Fitting an antibody Fv to the Pseudomonas aeruginosa type 3 secretion pilotin

This site on the type 3 secretion system pilotin of Pseudomonas aeruginosa poses a mixed chemical problem. Its strands expose aromatic and aliphatic side chains, while arginines and acidic residues lie among them and on the adjoining loops. A binder has to cover the nonpolar surface without taking water from charges it cannot pair. Every structure and binding effect described here is a model prediction, and experiments might show something different.

Target sequence: QPAPMSPKVTVGGSVGGVSLQARQAQLRLRLYAVVQGRMQTIAERRYRVSGLPLRYAFDLEVDRLEGEALYLRTELSWVGVAAVQASAWQQVAAGVDERVRLVRRDCFPNCTAARPEERSGND

Starting Fv: VH: QVQLQESGPGLVKPSQTLSLTCSFSGFSLATGVVAVGWIRQPSGKGLEWLAHILFDDEKDYNPSLKSRLTISKDTSKNQVSLKITSVTAADTAVYFCAHIDMVRRSIDYWGQGTLVTVSS VL: DIQMTQSTSSLSASVGDRVTITCRASQSIEDSLNWYQQKPGKAVKLLIYYASKLQSGVPSRFSGSGSGTDYTLTISSLQQEDFATYFCQQFYIYPLTFGQGTKLEIK

This is the structural model for those sequences.
């Protein structure tokens, strides 16, 4: 009984919006969906890049999408430095070329770990 | 329908900590890519973005005030709080909380604002 | 930080006029520019996001245009309820910053 397998779809596009200033960078892309009433990561990709734009793709089974909205978190950091330099949120859909426009942090391109005099604002 | 309401002390003495709470309805920080944040407006002056917080506890602060600001959330109560330490007369302003759409990159719904006066 | 400049602090016009309010960024912001309306005693209202996109529930007489560093808000036929202060705001890099506002007064 040759029931068709669940088809796959691609969520993909390009990442841009900042200059890498001749640096090596890493991009971390996380795909989120609402699962049981909460935003949850359903896929992740990491890329090492020396220039933008970068082409990215997630190949997903259709049934994993569940008809829910999909959101993409993109984070740029320099190789060897953990601090995020620029980031973005997008709503995305399969079959659409989704352009990511990174937003630079105020410390870009020199974001670093917290300094000793910096105060934590978290509970 | 999205609604936000600020709650604050009205009057705070210099050097004390200003605490503000935003209670909101019509959306949840658990189900979308939304931040709740704070903007202030001193009398007769422009708007100044202070901070915002997302569903995953990601925070951004205005660096000119970062050492004095603390933003936090209680997702189950639909509340976001802001604390500003060591206040002076320069912190006298109307304080707005706002729904920020992180996908569109816009501040799309604002509360009515609450006046906070810093005075002896 | 990106400085947002609204060169006109106050502008007078009559009902029915076409009104243009300008905003300049200190560097290119790639259309990441929003417009807000503030009326006395009322919550601030988003009008335009991403330079030219109309927020839901905002009358079609409002429009936004521009690119790079130079942006405009246009009211095609001014109504009595449009008497307000208008702010531009960039969401291109942190910190988020606003123009100082343009007060639109009815002649």
């Amino acid at each position: 009984q040759p029931a068709p397998m669940s088809p796959k779809v691609t969520v993909g596009g390009s990442v841009g919006g900042v200059s890498l200033q001749a640096r090596q960078a890493q991009l971390r892309l996380r795909l989120y969906a609402v699962v049981q009433g909460r935003m949850q990561t359903i896929a992740e990709r990491r890329y090492r890049v020396s220039g933008l734009p970068l082409r990215y793709a997630f190949d997903l089974e259709v049934d994993r999408l569940e008809g829910e909205a999909l959101y993409l978190r993109t984070e740029l950091s320099w190789v060897g430095v953990a601090a995020v330099q620029a980031s973005a949120w997008q709503q995305v859909a399969a079959g659409v070329d989704e352009r990511v426009r990174l937003v630079r942090r105020d410390c870009f391109p020199n974001c670093t770990a917290a300094r000793p005099e910096e105060r934590s604002g978290n509970d | 329908q999205v609604q936000l309401q600020e709650s604050g002390p009205g009057l705070v003495k210099p050097s004390q900590t200003l605490s503000l709470t935003c209670s909101f309805s019509g959306f949840s920080l658990a189900t979308g890519v939304v931040a709740v944040g704070w903007i202030r407006q001193p009398s007769g002056k422009g708007l100044e973005w202070l901070a915002h917080i997302l569903f995953d506890d990601e925070k951004d602060y205005n660096p000119s005030l970062k050492s004095r600001l603390t933003i936090s959330k209680d997702t189950s109560k639909n509340q976001v709080s802001l604390k500003i330490t060591s206040v002076t007369a320069a912190d006298t302003a109307v304080y707005f909380c706002a729904h920020i759409d992180m996908v569109r990159r816009s501040i799309d719904y604002w509360g009515q604002g609450t006046l906070v006066t810093v005075s002896s | 930080d990106i400085q947002m400049t609204q060169s006109t602090s106050s502008l007078s016009a009559s009902v029915g006029d076409r009104v243009t309010i300008t905003c300049r960024a200190s560097q290119s912001i790639e259309d990441s520019l929003n417009w807000y309306q503030q009326k006395p005693g009322k919550a601030v209202k988003l009008l335009i996001y991403y330079a030219s996109k109309l927020q839901s529930g905002v009358p079609s007489r409002f429009s936004g245009s521009g690119s790079g560093t130079d942006y405009t808000l246009t009211i095609s036929s001014l109504q009595q309820e449009d008497f307000a202060t208008y702010f531009c705001q960039q969401f291109y890099i942190y910190p988020l910053t606003f123009g100082q506002g343009t007060k639109l007064e009815i002649k």

Binder residues carry H: for the heavy chain or L: for the light chain, and residues without a prefix belong to the target. Numbering is sequential along each chain and follows no antibody scheme.

In the starting model, all three heavy-chain CDRs meet at W89, through H:V33, H:L54, H:F55 and H:M102. H:E58 forms a salt bridge with R73, and backbone hydrogen bonds join H:A30 to M39 and L:Y94 to R104. Each variant is made from and compared with the best design so far, the incumbent.

The first variant combines H:V33->I, H:F55->W and L:Y92->L, and is predicted to weaken binding. In CDR-H1, the isoleucine keeps Y71 and W89 and also reaches M39. In CDR-H2, the tryptophan covers M39 and W89 as phenylalanine did, but neighbouring H:L54 loses W89. Crowding may outweigh the backbone hydrogen bond that L:L92 gains with R104, though the changes cannot be separated here. The starting design remains the incumbent.

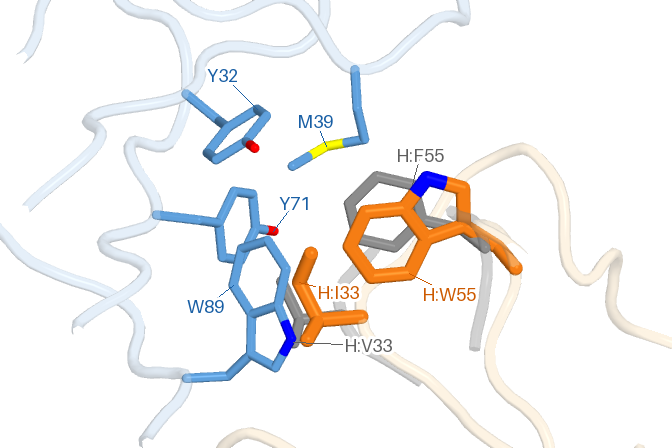
H:V33->I and H:F55->W beside Y32, M39, Y71 and W89, with old side chains in gray, new ones in orange and target residues in blue. Only one of the repeated predictions is pictured each time, with dashes for its possible hydrogen bonds; the discussion ignores those that don't recur across predictions.

With H:M102->L, in CDR-H3, predicted binding is essentially unchanged. Leucine rests against W89 as methionine did, which suggests that either nonpolar side chain can cover this part of the indole. The incumbent keeps its methionine.

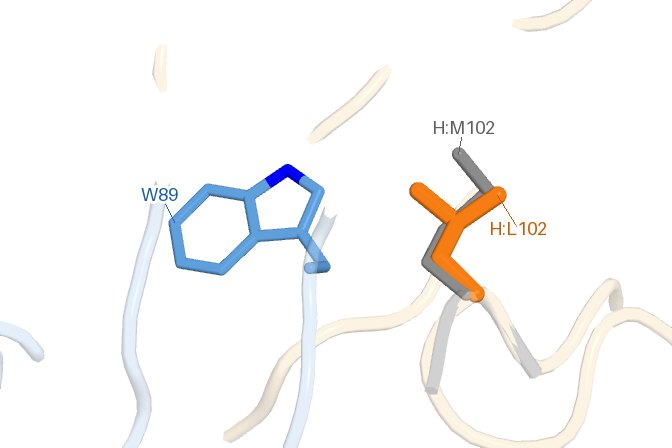
H:M102->L beside target W89.

Combining H:T31->Y, L:S32->W and L:I93->Y is expected to leave affinity about the same. H:Y31 settles against G37, which threonine only grazed, and L:Y93 adds a hydrogen bond to the existing packing with R104. The tryptophan finds no lasting partner, and L:Y94 loses its contact with target V103. Gains and losses may cancel, and none of the changes is kept.

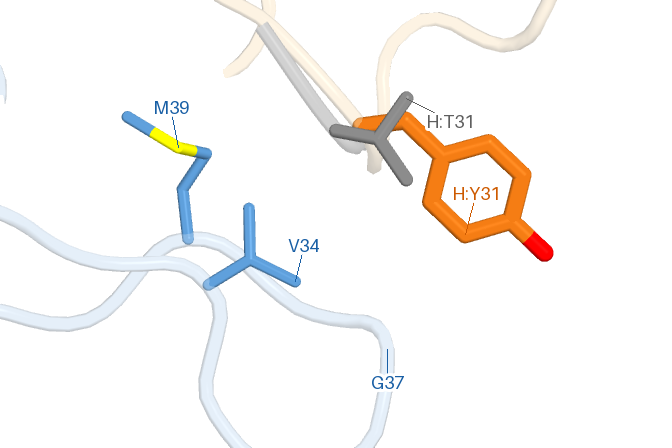
H:T31->Y near target V34, G37 and M39.

H:V33->I on its own is expected to reduce affinity. The extra carbon again adds M39 to the contacts with Y71 and W89, but the Fv shifts on the target and H:V103 loses Q91. I infer that valine already fills the available space, so that even a conservative enlargement disturbs the fit. Valine stays.

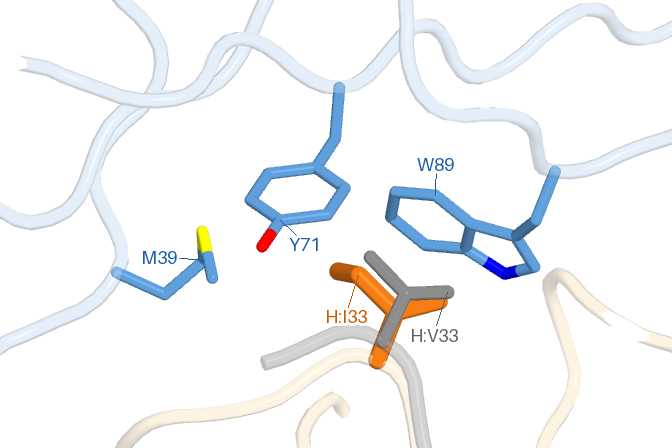
H:V33->I among target M39, Y71 and W89.

Predicted binding is greatly reduced by H:Y61->Q, H:M102->Y and L:Y92->F together. The glutamine gains a hydrogen bond to E117, H:Y102 still lies against W89, and L:F92 remains peripheral. Elsewhere, H:V103 loses Y71 and H:P63 loses D106. A rigid ring at H:102 may displace its neighbour in the loop, but that change is not tested alone. The incumbent stands.

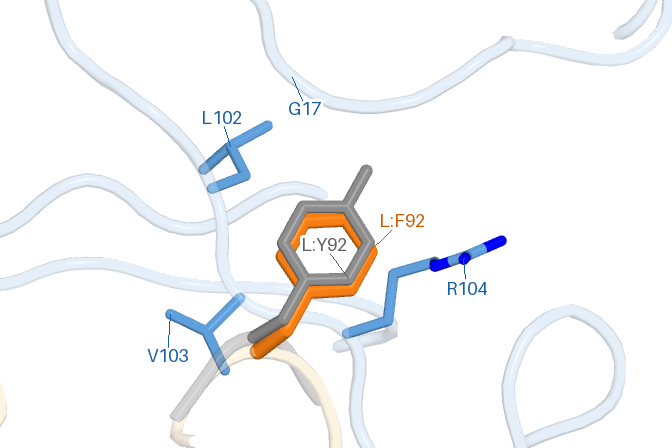
L:Y92->F near target G17, L102, V103 and R104.

The variant with H:V33->W, H:M102->I and L:S32->T is predicted to weaken binding. The tryptophan spreads beyond Y71 and W89 to Y32, V34 and M39, while H:I102 keeps W89 and L:T32 has no stable contact. The Fv moves, and H:L54 comes off W89. This fits limited room at H:33, where touching more of the target may cost the neighbours their packing. The variant is dropped.

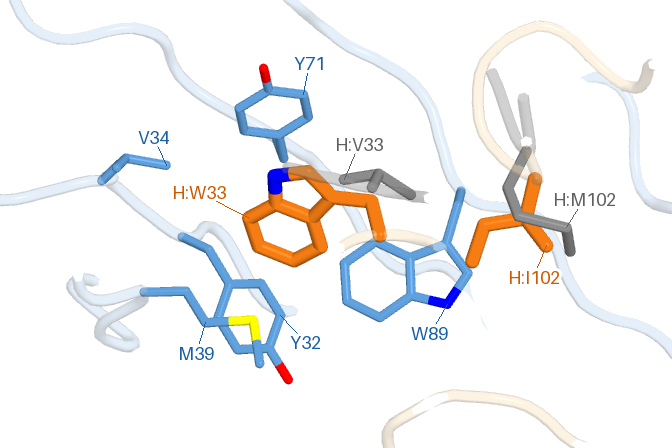
H:V33->W and H:M102->I with target Y32, V34, M39, Y71 and W89.

Together, H:V33->I, H:M102->Y and L:Y50->Q are expected to reduce affinity sharply. The Fv can no longer be placed on the target with confidence, so there are no new contacts to interpret. Both heavy-chain changes add bulk at positions that touched W89, whereas L:Y50 had no regular partner. That makes the heavy chain my first suspect, and the incumbent is retained.

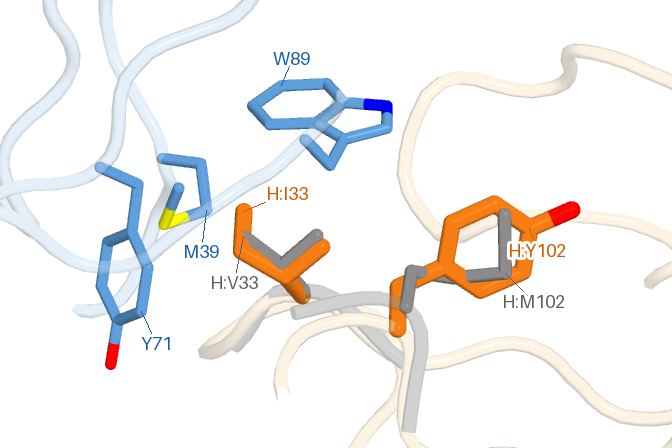
H:V33->I and H:M102->Y with target M39, Y71 and W89.

L:I93->E, in CDR-L3, is predicted to strengthen binding. Isoleucine lay against R104, and glutamate replaces that packing with a salt bridge. An arginine offers both a nonpolar stem and a charged tip, and in this setting pairing with the tip appears to be worth more. This variant becomes the incumbent.

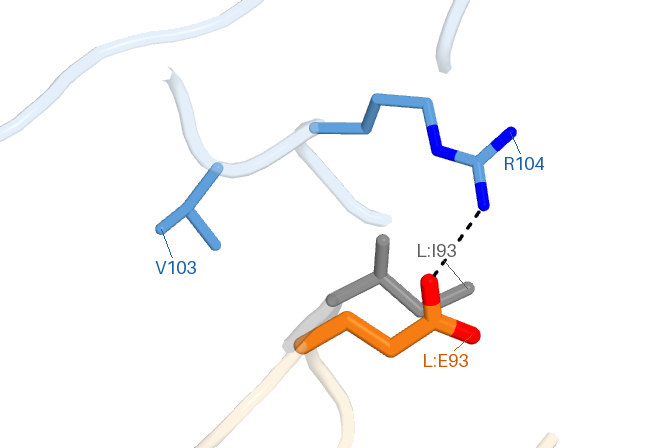
L:I93->E beside target V103 and R104.

After L:Y92->F, predicted binding is about the same. In the new incumbent, the tyrosine packs against R101 and hydrogen-bonds to it through the binder's backbone. Phenylalanine does both, so the hydroxyl seems dispensable. The change is not carried forward.

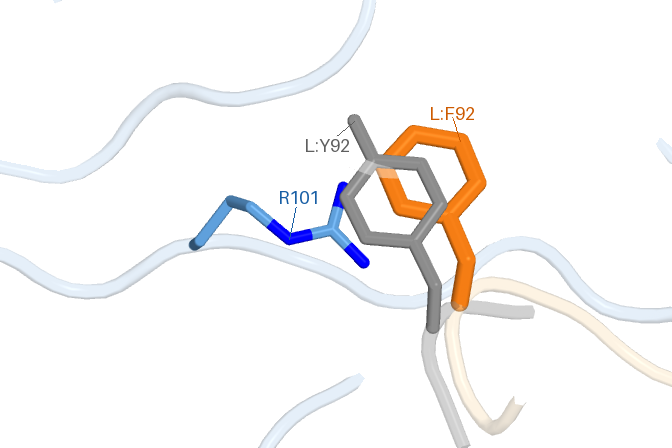
L:Y92->F beside target R101.

H:E58->T, in CDR-H2, is expected to reduce affinity. Threonine is short and neutral, and only brushes R73 where glutamate made a salt bridge. The backbone hydrogen bond between H:A30 and M39 also disappears. The lost charge pair is the simplest explanation, and the incumbent keeps its glutamate.

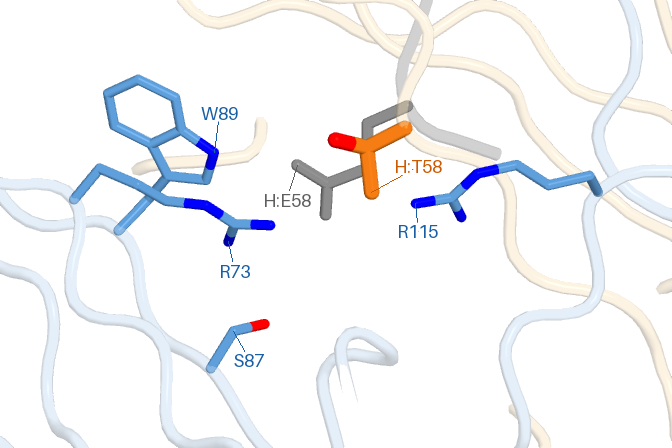
H:E58->T with target R73, S87, W89 and R115.

With H:T31->Y, H:E58->W and L:Y94->E, predicted binding is reduced. H:Y31 gains V34, and the tryptophan lies across R73, V84, R105, R115 and P116 but cannot form the salt bridge. L:E94 gives up most of the tyrosine's contact with target V103, the Fv shifts, and H:A30 loses its bond to M39. The broad new packing apparently fails to repay these losses, and the variant is set aside.

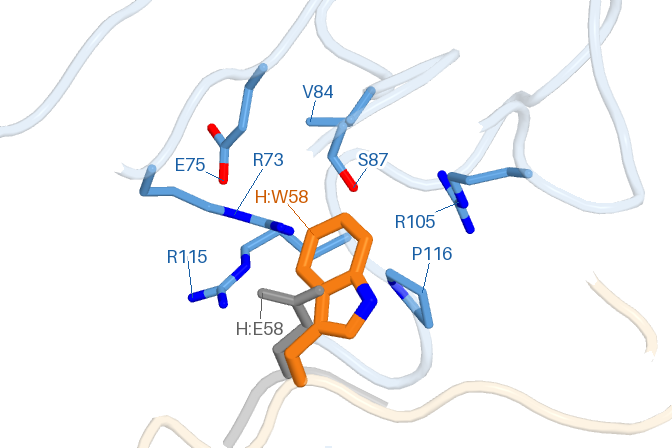
H:E58->W with target residues including R73, V84, R105, R115 and P116.

The combination of H:T31->S, H:E58->D and L:E93->I is expected to enhance affinity. Serine packs against G37, and aspartate holds the R73 salt bridge with a shorter side chain. H:V33 now reaches M39, and H:D60 pairs with target R105, although it also nears the like charge of D106. The light-chain change restores the original isoleucine, trading the R104 salt bridge back for packing. Since glutamate was favored there earlier, the gain probably comes from the heavy chain, but neither change can be credited alone. This is the new incumbent, with all three changes.

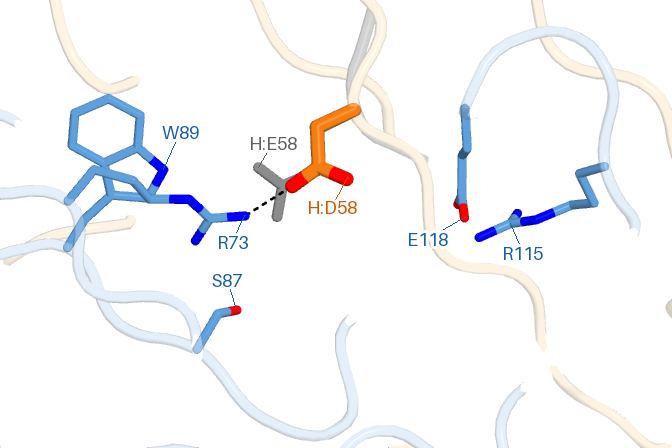
H:E58->D with target R73, S87, W89, R115 and E118.

H:R105->M, in CDR-H3, leaves predicted binding effectively unchanged. The arginine hydrogen-bonded to the backbone of R101 and leaned on target V103, and methionine hardly engages either. A new salt bridge between H:D56 and R73 may compensate, as may removing a positive charge from an arginine-rich neighbourhood. The arginine stays.

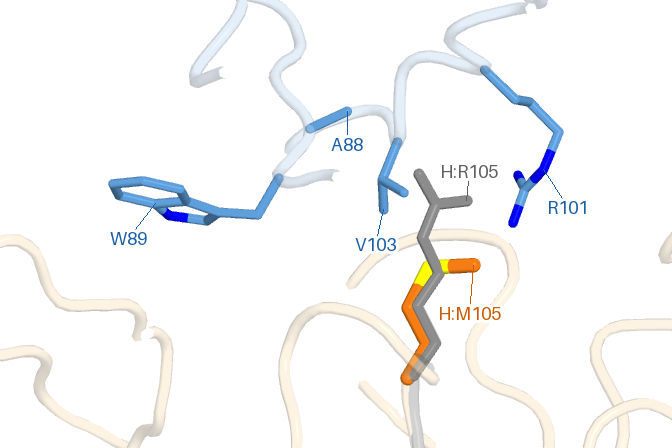
H:R105->M near target A88, W89, R101 and V103.

L:Y92->Q is predicted to weaken binding. The tyrosine only skims target V103 and R104 in this incumbent, and glutamine gains a hydrogen bond to the backbone of L102. However, the Fv repositions, H:D60 loses its salt bridge with target R105, and L:Y94 leaves D106. The cost seems to lie in those more distant losses, and the change is rejected.

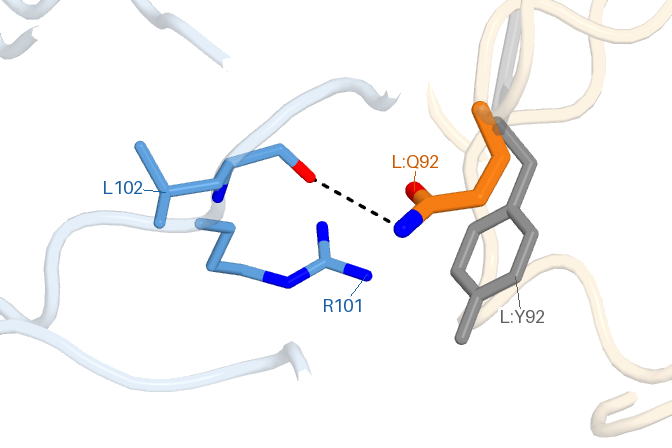
L:Y92->Q beside target R101 and L102.

When H:V33->I is made in this incumbent, predicted binding is greatly reduced. Valine already touches M39, Y71 and W89, so isoleucine adds no partner. Meanwhile H:S31 loses G37 and H:D58 loses its salt bridge to R73, which pairs with H:D56 instead. The extra bulk appears to unseat contacts in both CDR-H1 and CDR-H2, and valine is again retained.

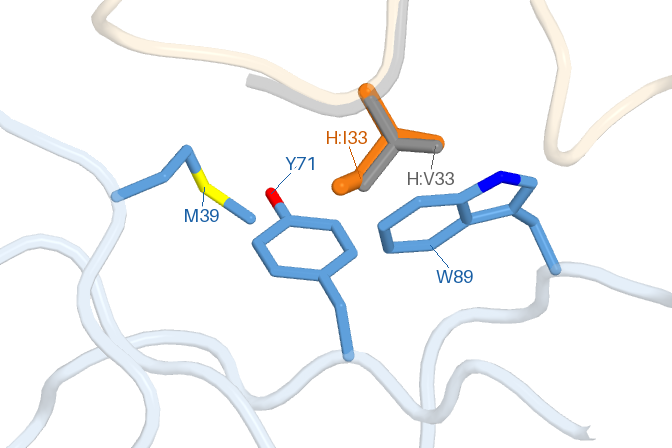
H:V33->I against target M39, Y71 and W89.

H:K59->N, H:Y61->I and L:Y92->I together are expected to have little effect on affinity. H:N59 keeps the hydrogen bond to target R105, which uses the binder's backbone and so need not depend on lysine, though the one to R115 goes. H:I61 stays marginal. L:I92 gains packing with R101 and a backbone hydrogen bond with R104, and the Fv shifts with no net benefit. The incumbent holds.

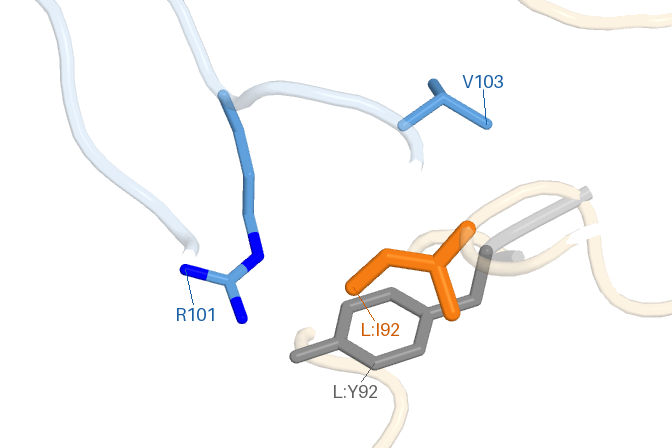
L:Y92->I near target R101 and V103.

With H:G32->S, in CDR-H1, predicted binding is slightly improved. Glycine and serine both make only glancing contact with M39, so the contacts do not explain the gain. Serine allows fewer backbone conformations and might steady the loop next to H:V33, but that is conjecture. The change is carried into a new incumbent.

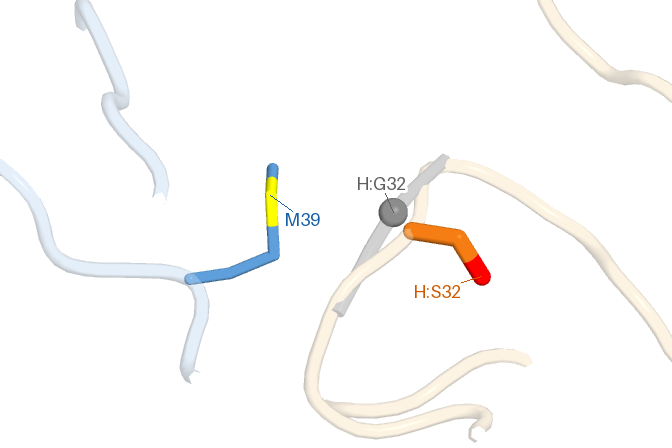
H:G32->S beside target M39.

L:Y92->E is expected to leave affinity much as it was. Where tyrosine had little contact, glutamate forms a salt bridge with R101, but L:E30 loses its own bridge to that arginine. One acid appears simply to take over from another, and the tyrosine is kept.

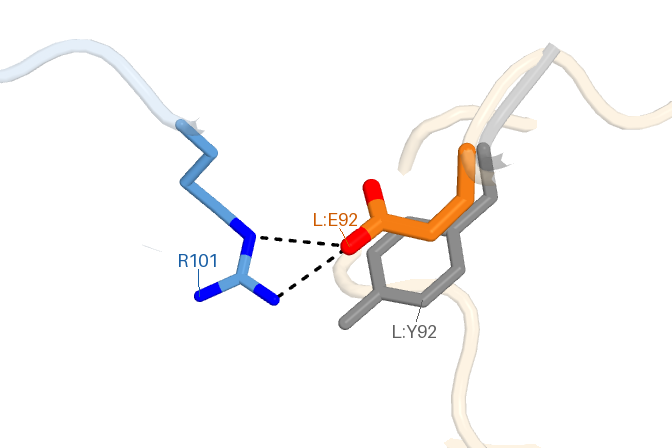
L:Y92->E beside target R101.

H:D56->E, in CDR-H2, is predicted to weaken binding slightly. Aspartate scarcely reached Y32, whereas the longer glutamate hydrogen-bonds to it and forms salt bridges with R30 and R115. It also approaches the like charge of E75, as does H:D58, and the links from H:K59 to target R105 and from L:E30 to R101 are lost. Repulsion and lost contacts may just outweigh the new pairs, and the change is not kept.

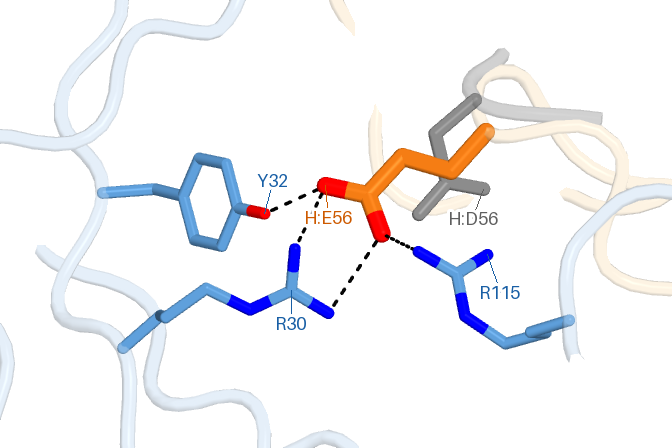
H:D56->E with target R30, Y32 and R115.

The best design overall is therefore the incumbent carrying H:T31->S, H:G32->S and H:E58->D, with the light chain back at its starting sequence. Its predicted binding is greatly improved over the start, and its interface is modelled with confidence.

Final Fv: VH: QVQLQESGPGLVKPSQTLSLTCSFSGFSLASSVVAVGWIRQPSGKGLEWLAHILFDDDKDYNPSLKSRLTISKDTSKNQVSLKITSVTAADTAVYFCAHIDMVRRSIDYWGQGTLVTVSS VL: DIQMTQSTSSLSASVGDRVTITCRASQSIEDSLNWYQQKPGKAVKLLIYYASKLQSGVPSRFSGSGSGTDYTLTISSLQQEDFATYFCQQFYIYPLTFGQGTKLEIK

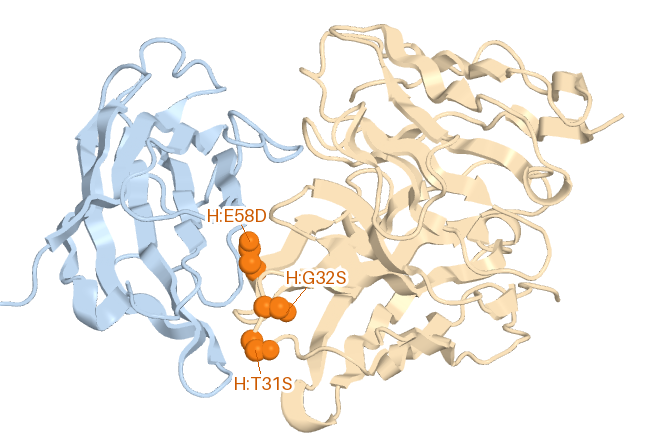
The whole final complex, with the target in pale blue, the binder in pale orange and the side chains that differ from the start as orange spheres.

The predictions favor a binder that covers M39, Y71 and W89 with closely fitted nonpolar side chains: valine at H:33, supported by H:L54, H:F55, H:V103 and methionine or leucine at H:102. Beside this patch they favor an acid at H:58 to pair with R73, and the best design combines aspartate there with small serines at H:31 and H:32. Backbone hydrogen bonds from H:A30 and L:Y94 hold M39 and R104, while H:D60 and L:E30 pair with target R105 and R101. At L:93, isoleucine packs against R104 in the best design, though glutamate was preferred in the only direct comparison. H:105 tolerates methionine, and L:92 tolerates phenylalanine or glutamate.

The predictions argue against enlarging H:33, removing the charge at H:58 and placing glutamine at L:92. Tyrosine at H:102 is also suspect, although it appears only alongside other changes. Larger side chains and extra salt bridges are best judged by what they displace, because on this target a new contact that disturbs existing ones often brings no gain in predicted binding.